The target is Si:ch1073-126c3.2, a protein from the bichir family, Polypteridae; the sequence used here may represent one domain. Its binding site comprises two short strands and neighbouring loops.

Target sequence: MLTWQISGGLLLYFFIRSNALIGFSLPDNCLPSSKDPQMVSEQLRNLTECTKEAIDTWDRRNVALVLSSAKRLMDLLENKQRAACNNIIPAQCDVPIPPSAGGLVCVTISNIRYCKPMCNRGYDFDFIRRSRIYEQCGEHTEYKWTTQYIGGQKLAICSKSSFPVAGAPSAYFPENEECQQVLQNQDLEKTIIDNFLKELKENGINGNHKMGYDCLICGSLPV

Starting minibinder, 84 residues: MSEPEKVLNDPKKRLETFEHIKKILENNAGEFKSEEDIKDVLRNIFKRFEGSELFKEFFKDFLKKQKGELMSKAGRLFEEVISE

Backbone model:
């Protein structure tokens, strides 16, 4: 059964068990609306609102069932989104991990990958970053990402805060435009990347900008 | 009213923000090489509140109530910062 449509939709989730039986007119186990991102987004919003009405009747086992299914869909989407940014230079650098409730703006200059951590509005960095605008990876770092006591490829941590103080003003996404909303708006995404390139030049990083490798990577939504 | 003043005039938001600043100082304790590093952080935070007299009074009082060596030092250094 496809749990995607458990909110009382018309959907029949078991086509897998019956393909051979139908033979001449196979039911599509996926609704046509499942192929339209705008419709999927609308259906998820509606499902959330309807679940608010019913959730008090669910026991913890049913909450675990539904939560597990929702997480699988989120992982699928996040993996697809991050895959668009997996082609980086230098190729020896790992793909960095963006902060939850934030993102990374990444560019390559003179065979060095630079990434700027950013937090969504309503979040702030756990560590002071006012003068530490970016992290980097290249031959001089032995192709390991610089981090701020976090380790690995996770470059920053964003935590809920109503009044951010830890980062430079440019390290926060605009009001009402979280990382995911910036990804929906190509002009805004370009503006944020261009601002980072300008900041790199102001920090004395003047080299050959590798066009076509600029990327915005969004972190997971906070749980 | 400015965003800093809105935060300072809301007791819940004010406390949440001050606890967040305390957490930031504690997270960075290993990076402070001297008292001047701590003062630089406090100066930048004070600037973020636009030099507000309300921030001076509320944050000073908040720091006086905190326990521990780092917070005691931060309280003394903040007094120095607001006197500059």
């Amino acid at each position: 059964m496809l749990t995607w449509q458990i909110s009382g939709g018309l959907l029949l989730y078991f086509f897998i068990r019956s393909n051979a039986l139908i033979g001449f007119s196979l039911p599509d186990n996926c609704l046509p609306s499942s192929k339209d991102p705008q419709m999927v987004s609308e259906q998820l919003r509606n499902l959330t609102e309807c679940t608010k009405e019913a959730i008090d009747t669910w026991d913890r086992r049913n909450v675990a069932l539904v939560l597990s299914s929702a997480k699988r869909l989120m992982d699928l989407l996040e993996n697809k989104q991050r895959a668009a940014c997996n082609n980086i230079i230098p190729a020896q650098c790992d793909v960095p991990i963006p902060p939850s409730a934030g993102g990374l703006v990444c560019v390559t200059i003179s065979n060095i990958r630079y990434c700027k951590p950013m937090c969504n509005r309503g979040y702030d960095f756990d560590f002071i970053r006012r003068s530490r605008i970016y992290e980097q990876c290249g031959e001089h770092t032995e192709y390991k990402w610089t981090t701020q006591y976090i380790g690995g490829q996770k470059l920053a941590i964003c935590s809920k805060s109503s009044f951010p103080v830890a980062g430079a003003p440019s390290a926060y996404f605009p009001e009402n435009e979280e990382c995911q909303q910036v990804l929906q708006n190509q002009d805004l995404e370009k503006t944020i990347i261009d601002n980072f390139l300008k900041e790199l030049k102001e920090n004395g990083i003047n080299g050959n900008h590798k066009m076509g490798y600029d990327c915005l990577i969004c972190g997971s939504l906070p749980v | 009213m400015s965003e800093p003043e809105k935060v300072l005039n809301d007791p819940k938001k004010r406390l949440e923000t001050f606890e967040h600043i305390k957490k930031i100082l504690e997270n960075n304790a290993g990076e402070f090489k001297s008292e001047e590093d701590i003062k630089d952080v406090l100066r930048n935070i004070f600037k973020r509140f636009e030099g507000s007299e309300l921030f001076k009074e509320f944050f000073k009082d908040f720091l006086k109530k905190q326990k521990g060596e780092l917070m005691s030092k931060a309280g003394r250094l903040f007094e120095e910062v607001i006197s500059e």

The target presents hydrophobic side chains (Phe127, Ile128, Phe163, Val165) beside charged ones (Asp124, Asp126, Arg130), and the binder meets them with three helices. Residues numbered above 120 are the target's; all others mentioned are the binder's. All structures and binding outcomes here are computed, and none is measured.

## Mutant 1

Together, p.Glu3Val and p.Asn28Lys lower predicted affinity relative to the start. Val3 lies more fully against target Phe163, but Lys28, in helix 2, gives up asparagine's packing with Phe127 and Ile128 and its hydrogen bond to the Ile128 backbone. That loss is a plausible cause, though neither swap is isolated.

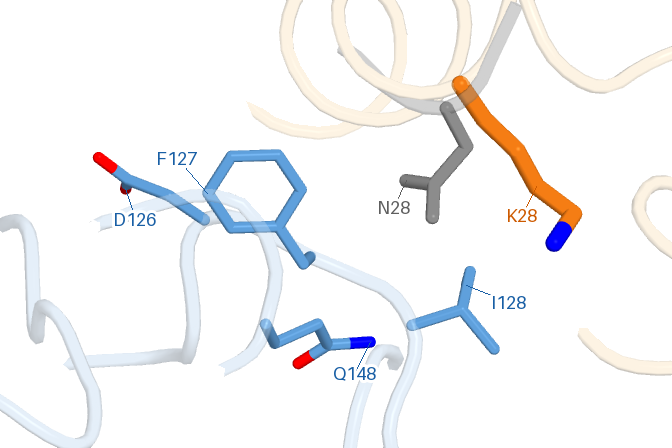
The p.Asn28Lys swap near target Phe127 and Ile128, with the old side chain gray, the new one orange and target residues blue. Here and below, any dashes link polar atoms that lie close in one sampled model; the text goes by what most predictions agree on, which may be fewer bonds.

## Mutant 2

Pairing p.Thr17Ile with p.Asn28Lys brings a large predicted loss. Thr17 originally touches target Phe163, and Asn28 holds Ile128. The mutant cannot be placed reliably on the target, so its contacts offer no explanation.

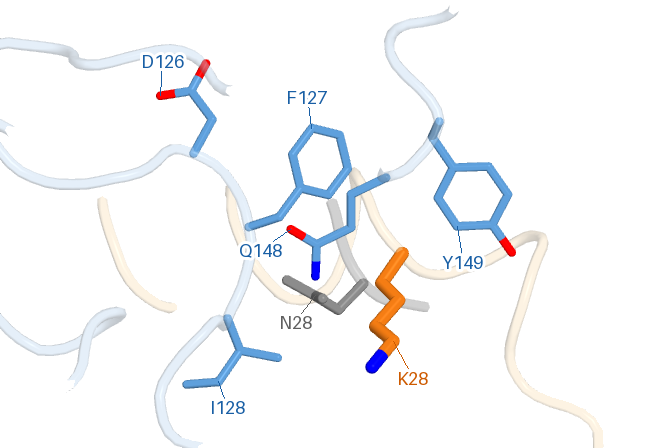
The p.Asn28Lys swap beside target Phe127, Ile128 and Tyr149.

## Mutant 3

With p.Phe49Val, predicted affinity is essentially unchanged, and the starting design is retained. Valine in helix 3 still meets target Phe163, suggesting that an aromatic ring is dispensable here. Elsewhere, binder His20 trades its hydrogen bond to Asp124 for one to the Phe125 backbone.

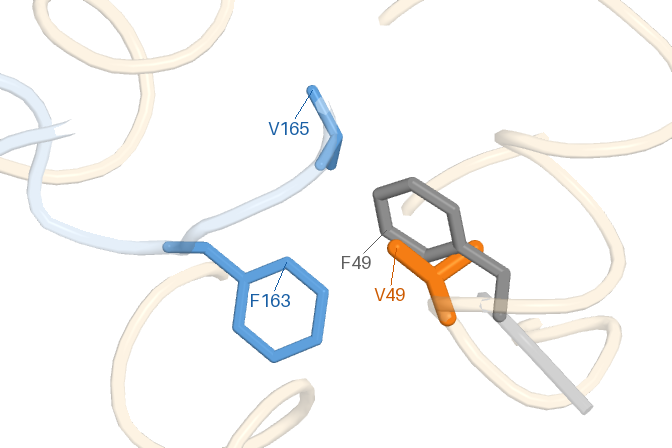
The p.Phe49Val swap with target Phe163 and Val165.

## Mutant 4

The p.His20Tyr mutant ranks far lower. Histidine in helix 2 hydrogen-bonds to target Asp124 and rests against Ser161, whereas tyrosine yields no dependable binding geometry. The larger ring may be hard to accommodate in this particular background.

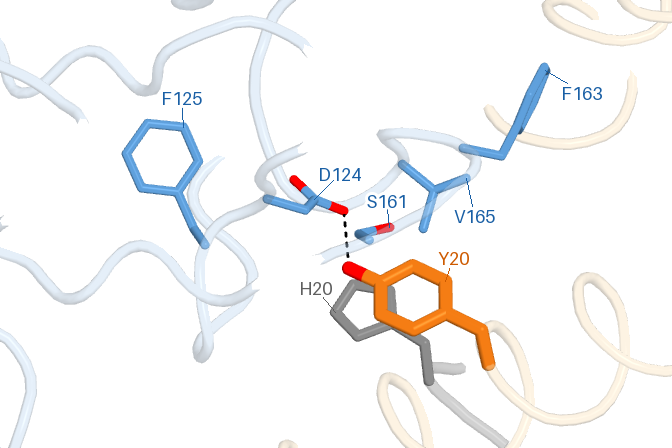
The p.His20Tyr swap near target Asp124, Phe125 and Ser161.

## Mutant 5

Predicted affinity falls sharply with p.Ile24Tyr. Isoleucine in helix 2 makes a hydrophobic contact with target Ile128. The mutant's placement is uncertain, so a poor fit of the bulky phenol is only an inference.

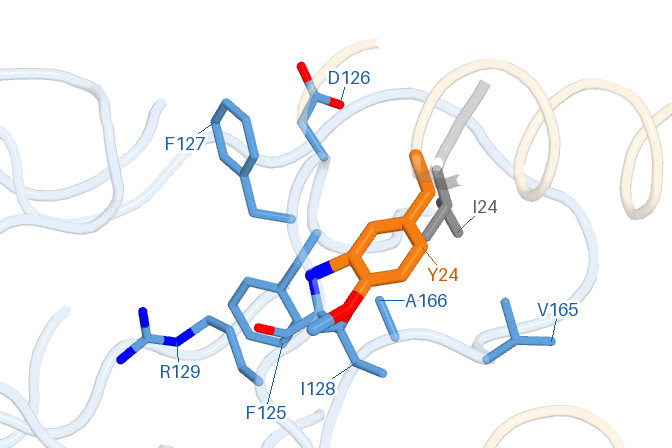
The p.Ile24Tyr swap among target Phe127, Ile128 and Ala166.

## Mutant 6

Combining p.His20Arg and p.Lys47Glu gives a predicted gain, and both enter the best design so far. Arg20 replaces histidine's hydrogen bond to target Asp124 with a salt bridge, and hydrogen-bonds to Ser161 and the Phe125 backbone. Position 47 makes no persistent contact before or after. A long cation plausibly suits this acidic patch, although the swaps' contributions cannot be separated.

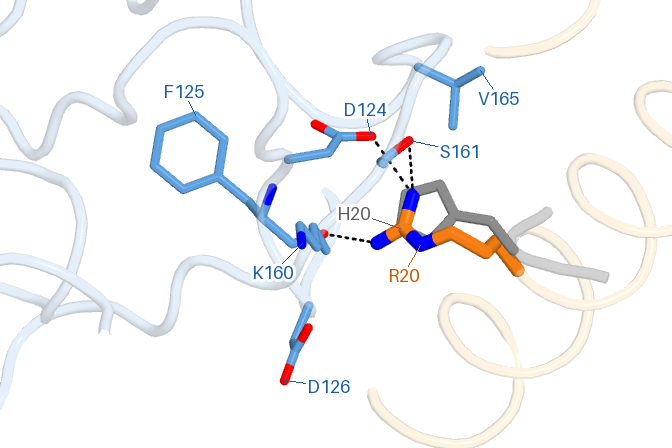
The p.His20Arg swap with target Asp124, Phe125 and Ser161.

## Mutant 7

The p.Glu3Leu swap is predicted to impair binding severely. Glutamate in helix 1 only grazes target Phe163, while leucine settles against it, so the contacts do not explain the loss. Removing negative charge near target Arg121 may contribute.

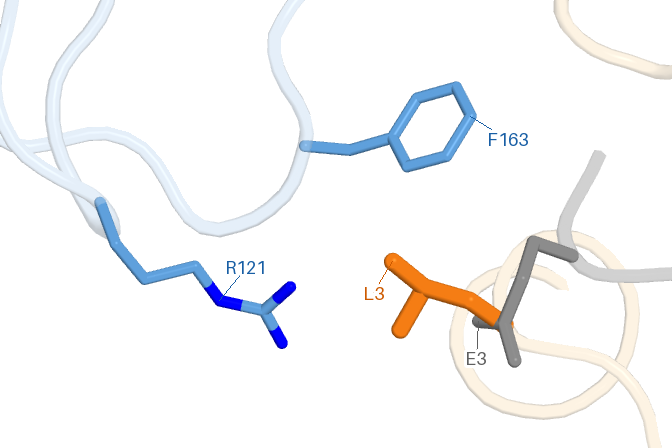
The p.Glu3Leu swap near target Arg121 and Phe163.

## Mutant 8

Predicted affinity is much lower with p.Arg20Val. Valine still touches target Ser161 but forfeits the Asp124 salt bridge and arginine's hydrogen bonds. A new salt bridge from binder Lys23 to Asp126 apparently cannot replace polar contacts at position 20.

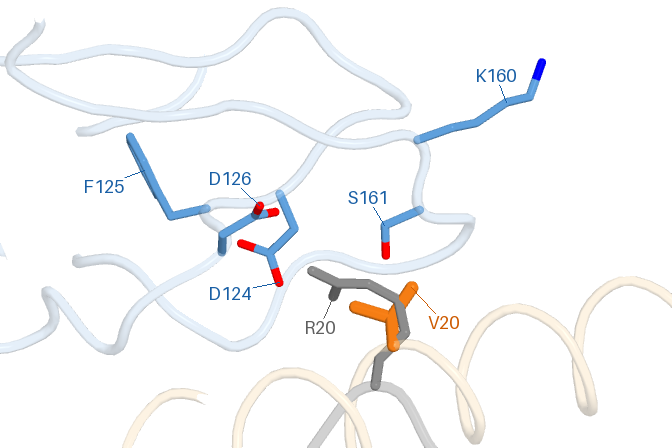
The p.Arg20Val swap beside target Asp124, Asp126 and Ser161.

## Mutant 9

Predicted affinity rises with p.Asn44Glu, which joins the best design so far. Asparagine in helix 3 simply rests against target Arg130. Glutamate keeps that contact, reaches Ile128, and adds a hydrogen bond to Ser131 and a backbone hydrogen bond with Arg130. Its length and negative charge probably suit this arginine-bearing loop.

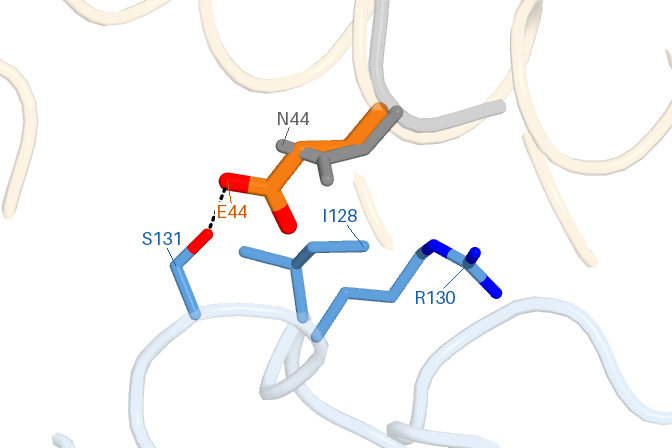
The p.Asn44Glu swap with target Ile128, Arg130 and Ser131.

## Mutant 10

The mutant carrying p.Arg20Tyr and p.Gly30Arg ranks about level, and neither swap is kept. Arg20, whose salt bridge is now with target Asp126, gives way to a tyrosine that hydrogen-bonds to the Asp124 and Phe125 backbones. Binder Lys23 takes over Asp126, and Arg30 lies against Tyr149, which glycine scarcely reaches. Such compensation may explain why tyrosine is tolerated here, unlike in mutant 4.

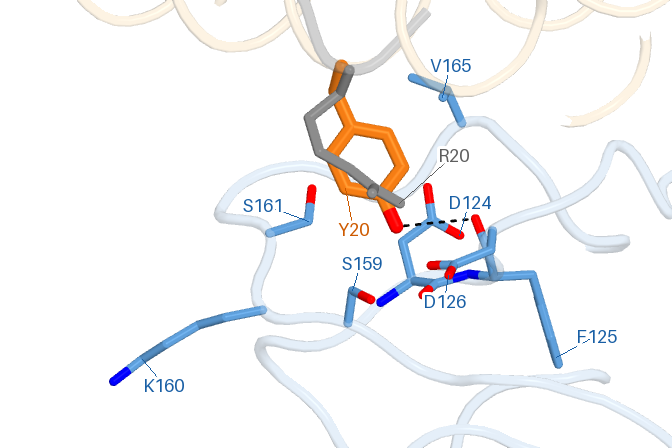
The p.Arg20Tyr swap near target Asp124, Phe125 and Asp126.

## Mutant 11

A large predicted loss follows p.Arg48Tyr. Despite the like charge of target Arg130 nearby, this helix 3 arginine lies along Arg130, Phe163 and Val165 and hydrogen-bonds to the Pro164 backbone. No trustworthy arrangement emerges with tyrosine, whose rigid ring presumably cannot do the same work.

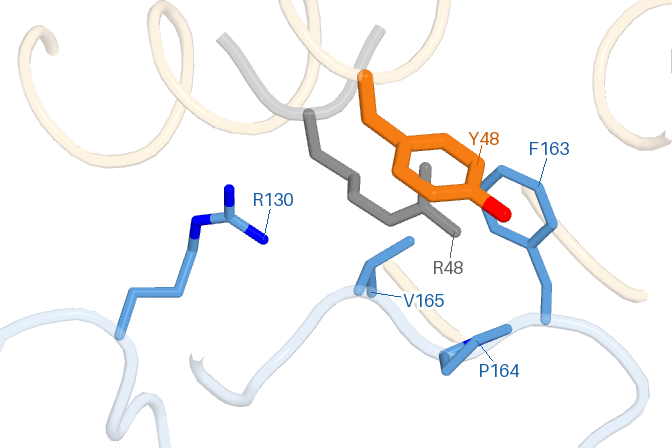
The p.Arg48Tyr swap among target Arg130, Phe163, Pro164 and Val165.

## Mutant 12

With p.Thr17Val and p.Val41Phe, the design ranks far lower. Val17 firms up a marginal contact with target Phe163, and Phe41 in helix 3 extends from Ile128 to Arg130. However, binder Ile24 loses Phe127 and Glu44 loses Ile128. The ring may displace its neighbours, but either swap could be responsible.

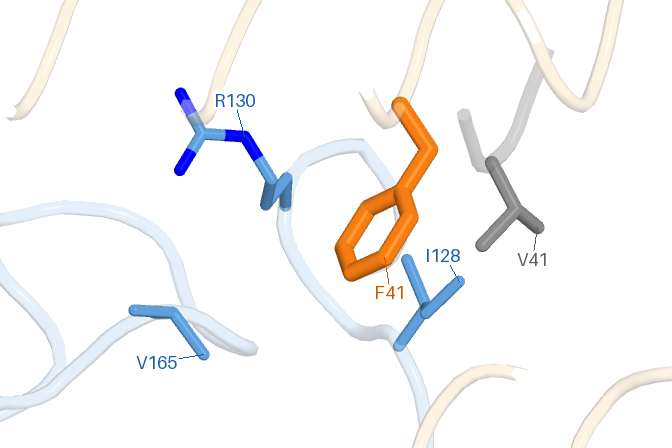
The p.Val41Phe swap beside target Ile128 and Arg130.

## Mutant 13

Predicted affinity falls steeply when p.Glu3Arg accompanies p.Glu44Phe. Arg3 gains a hydrogen bond to the target's Ser162 backbone but brings positive charge close to Arg121. Phe44 touches Arg130 and Gly167 while losing glutamate's hydrogen bonds. Repulsion and lost polar contacts may both matter.

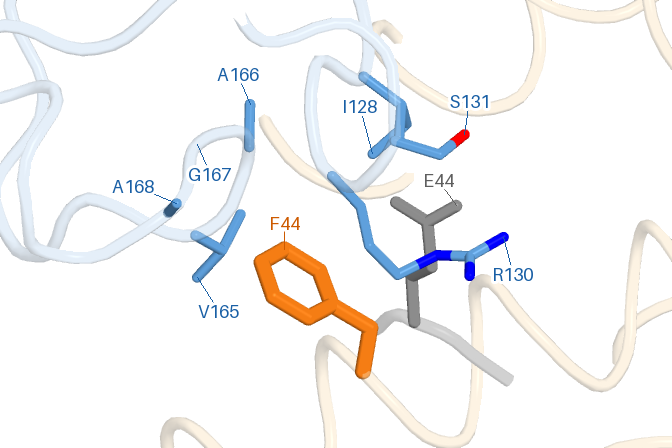
The p.Glu44Phe swap with target Arg130, Ser131 and Gly167.

## Mutant 14

Together, p.Asn28Gln and p.Ser34Asp are predicted to improve binding, and both are carried forward. Gln28 preserves the hydrogen bond to the target's Ile128 backbone and the Phe127 contact, while its other packing shifts from Ile128 to Tyr149. Loop position 34 has no lasting contact in either form. The longer amide may fit better, though its effect is not isolated.

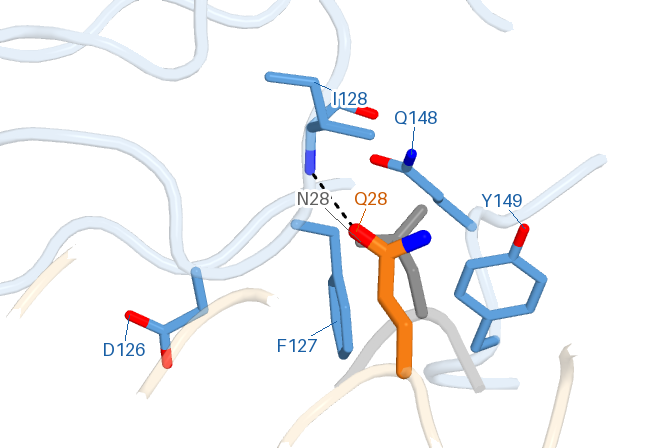
The p.Asn28Gln swap near target Phe127, Ile128 and Tyr149.

## Mutant 15

The p.Glu31Phe swap leaves predicted affinity about the same and is not retained. Both side chains lean on target Tyr149 from helix 2, so aromatic character seems to add little.

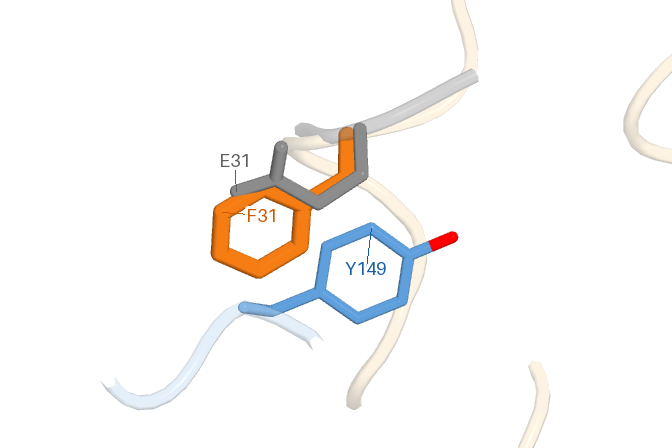
The p.Glu31Phe swap beside target Tyr149.

## Mutant 16

Predicted affinity is lower with p.Ile24Leu. Leucine keeps target Phe127 and Ile128 and also reaches Asp126 and Ala166, so lost contacts are not the explanation. Taken with the tyrosine mutant, this suggests a preference for isoleucine's β-branched shape.

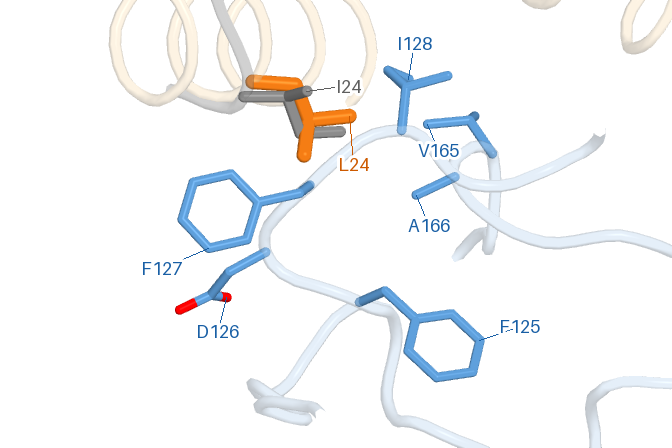
The p.Ile24Leu swap among target Asp126, Phe127, Ile128 and Ala166.

## Mutant 17

The p.Ile45Gln mutant ranks far lower than the best design so far. Isoleucine in helix 3 only brushes target Ile128, whereas glutamine hydrogen-bonds to the Val165 backbone. Meanwhile, binder Glu44 loses its Ile128 contact and its hydrogen bonds with Arg130, a disturbance that probably outweighs the new bond.

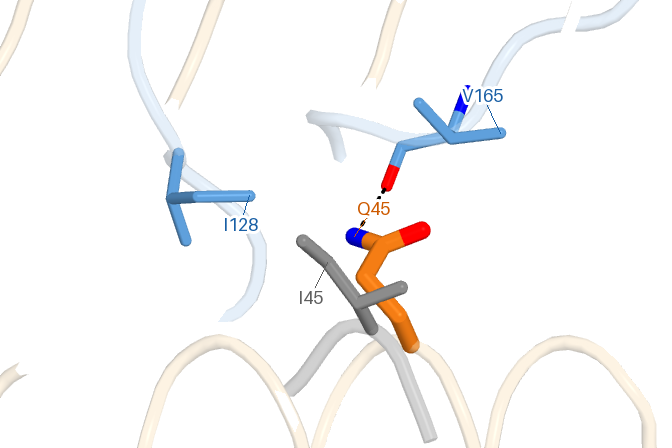
The p.Ile45Gln swap with target Ile128 and Val165.

## The resulting design

The best design overall is mutant 14, which carries p.His20Arg, p.Asn28Gln, p.Ser34Asp, p.Asn44Glu and p.Lys47Glu. Its predicted affinity is far higher than the start's, and its interface is modelled with confidence.

Final sequence: MSEPEKVLNDPKKRLETFERIKKILENQAGEFKDEEDIKDVLREIFERFEGSELFKEFFKDFLKKQKGELMSKAGRLFEEVISE

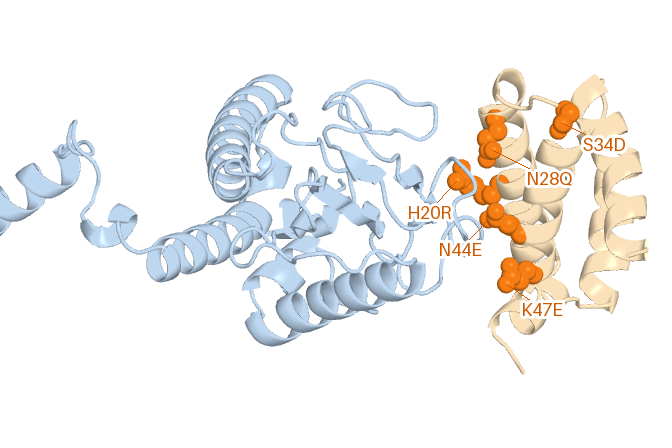
The final complex, with the target pale blue, the binder pale orange and side chains that differ from the start as orange spheres.

The predictions favor hydrophobic packing flanked by long polar side chains that reach the target's backbone. Binder Ile24 and Val41 cover target Ile128, while Pro4, Val7 and Phe49 gather around Phe163. Position 20 is best served by arginine facing the Asp124–Asp126 patch, position 28 by an amide bonding to the Ile128 backbone, position 44 by glutamate beside Arg130 and Ser131, and position 48 by arginine reaching Pro164. Of the retained swaps, only p.Asn44Glu shows a predicted gain in isolation.

Binder position 31 tolerates phenylalanine and position 49 valine, but the predictions favor keeping Glu3, Ile24 and Ile45. They argue against valine at 20 and tyrosine at 48 and, on evidence from paired swaps only, against lysine at 28 and phenylalanine at 41 or 44. Extra contact alone is a poor guide to predicted affinity on this surface, especially when it costs existing hydrogen bonds.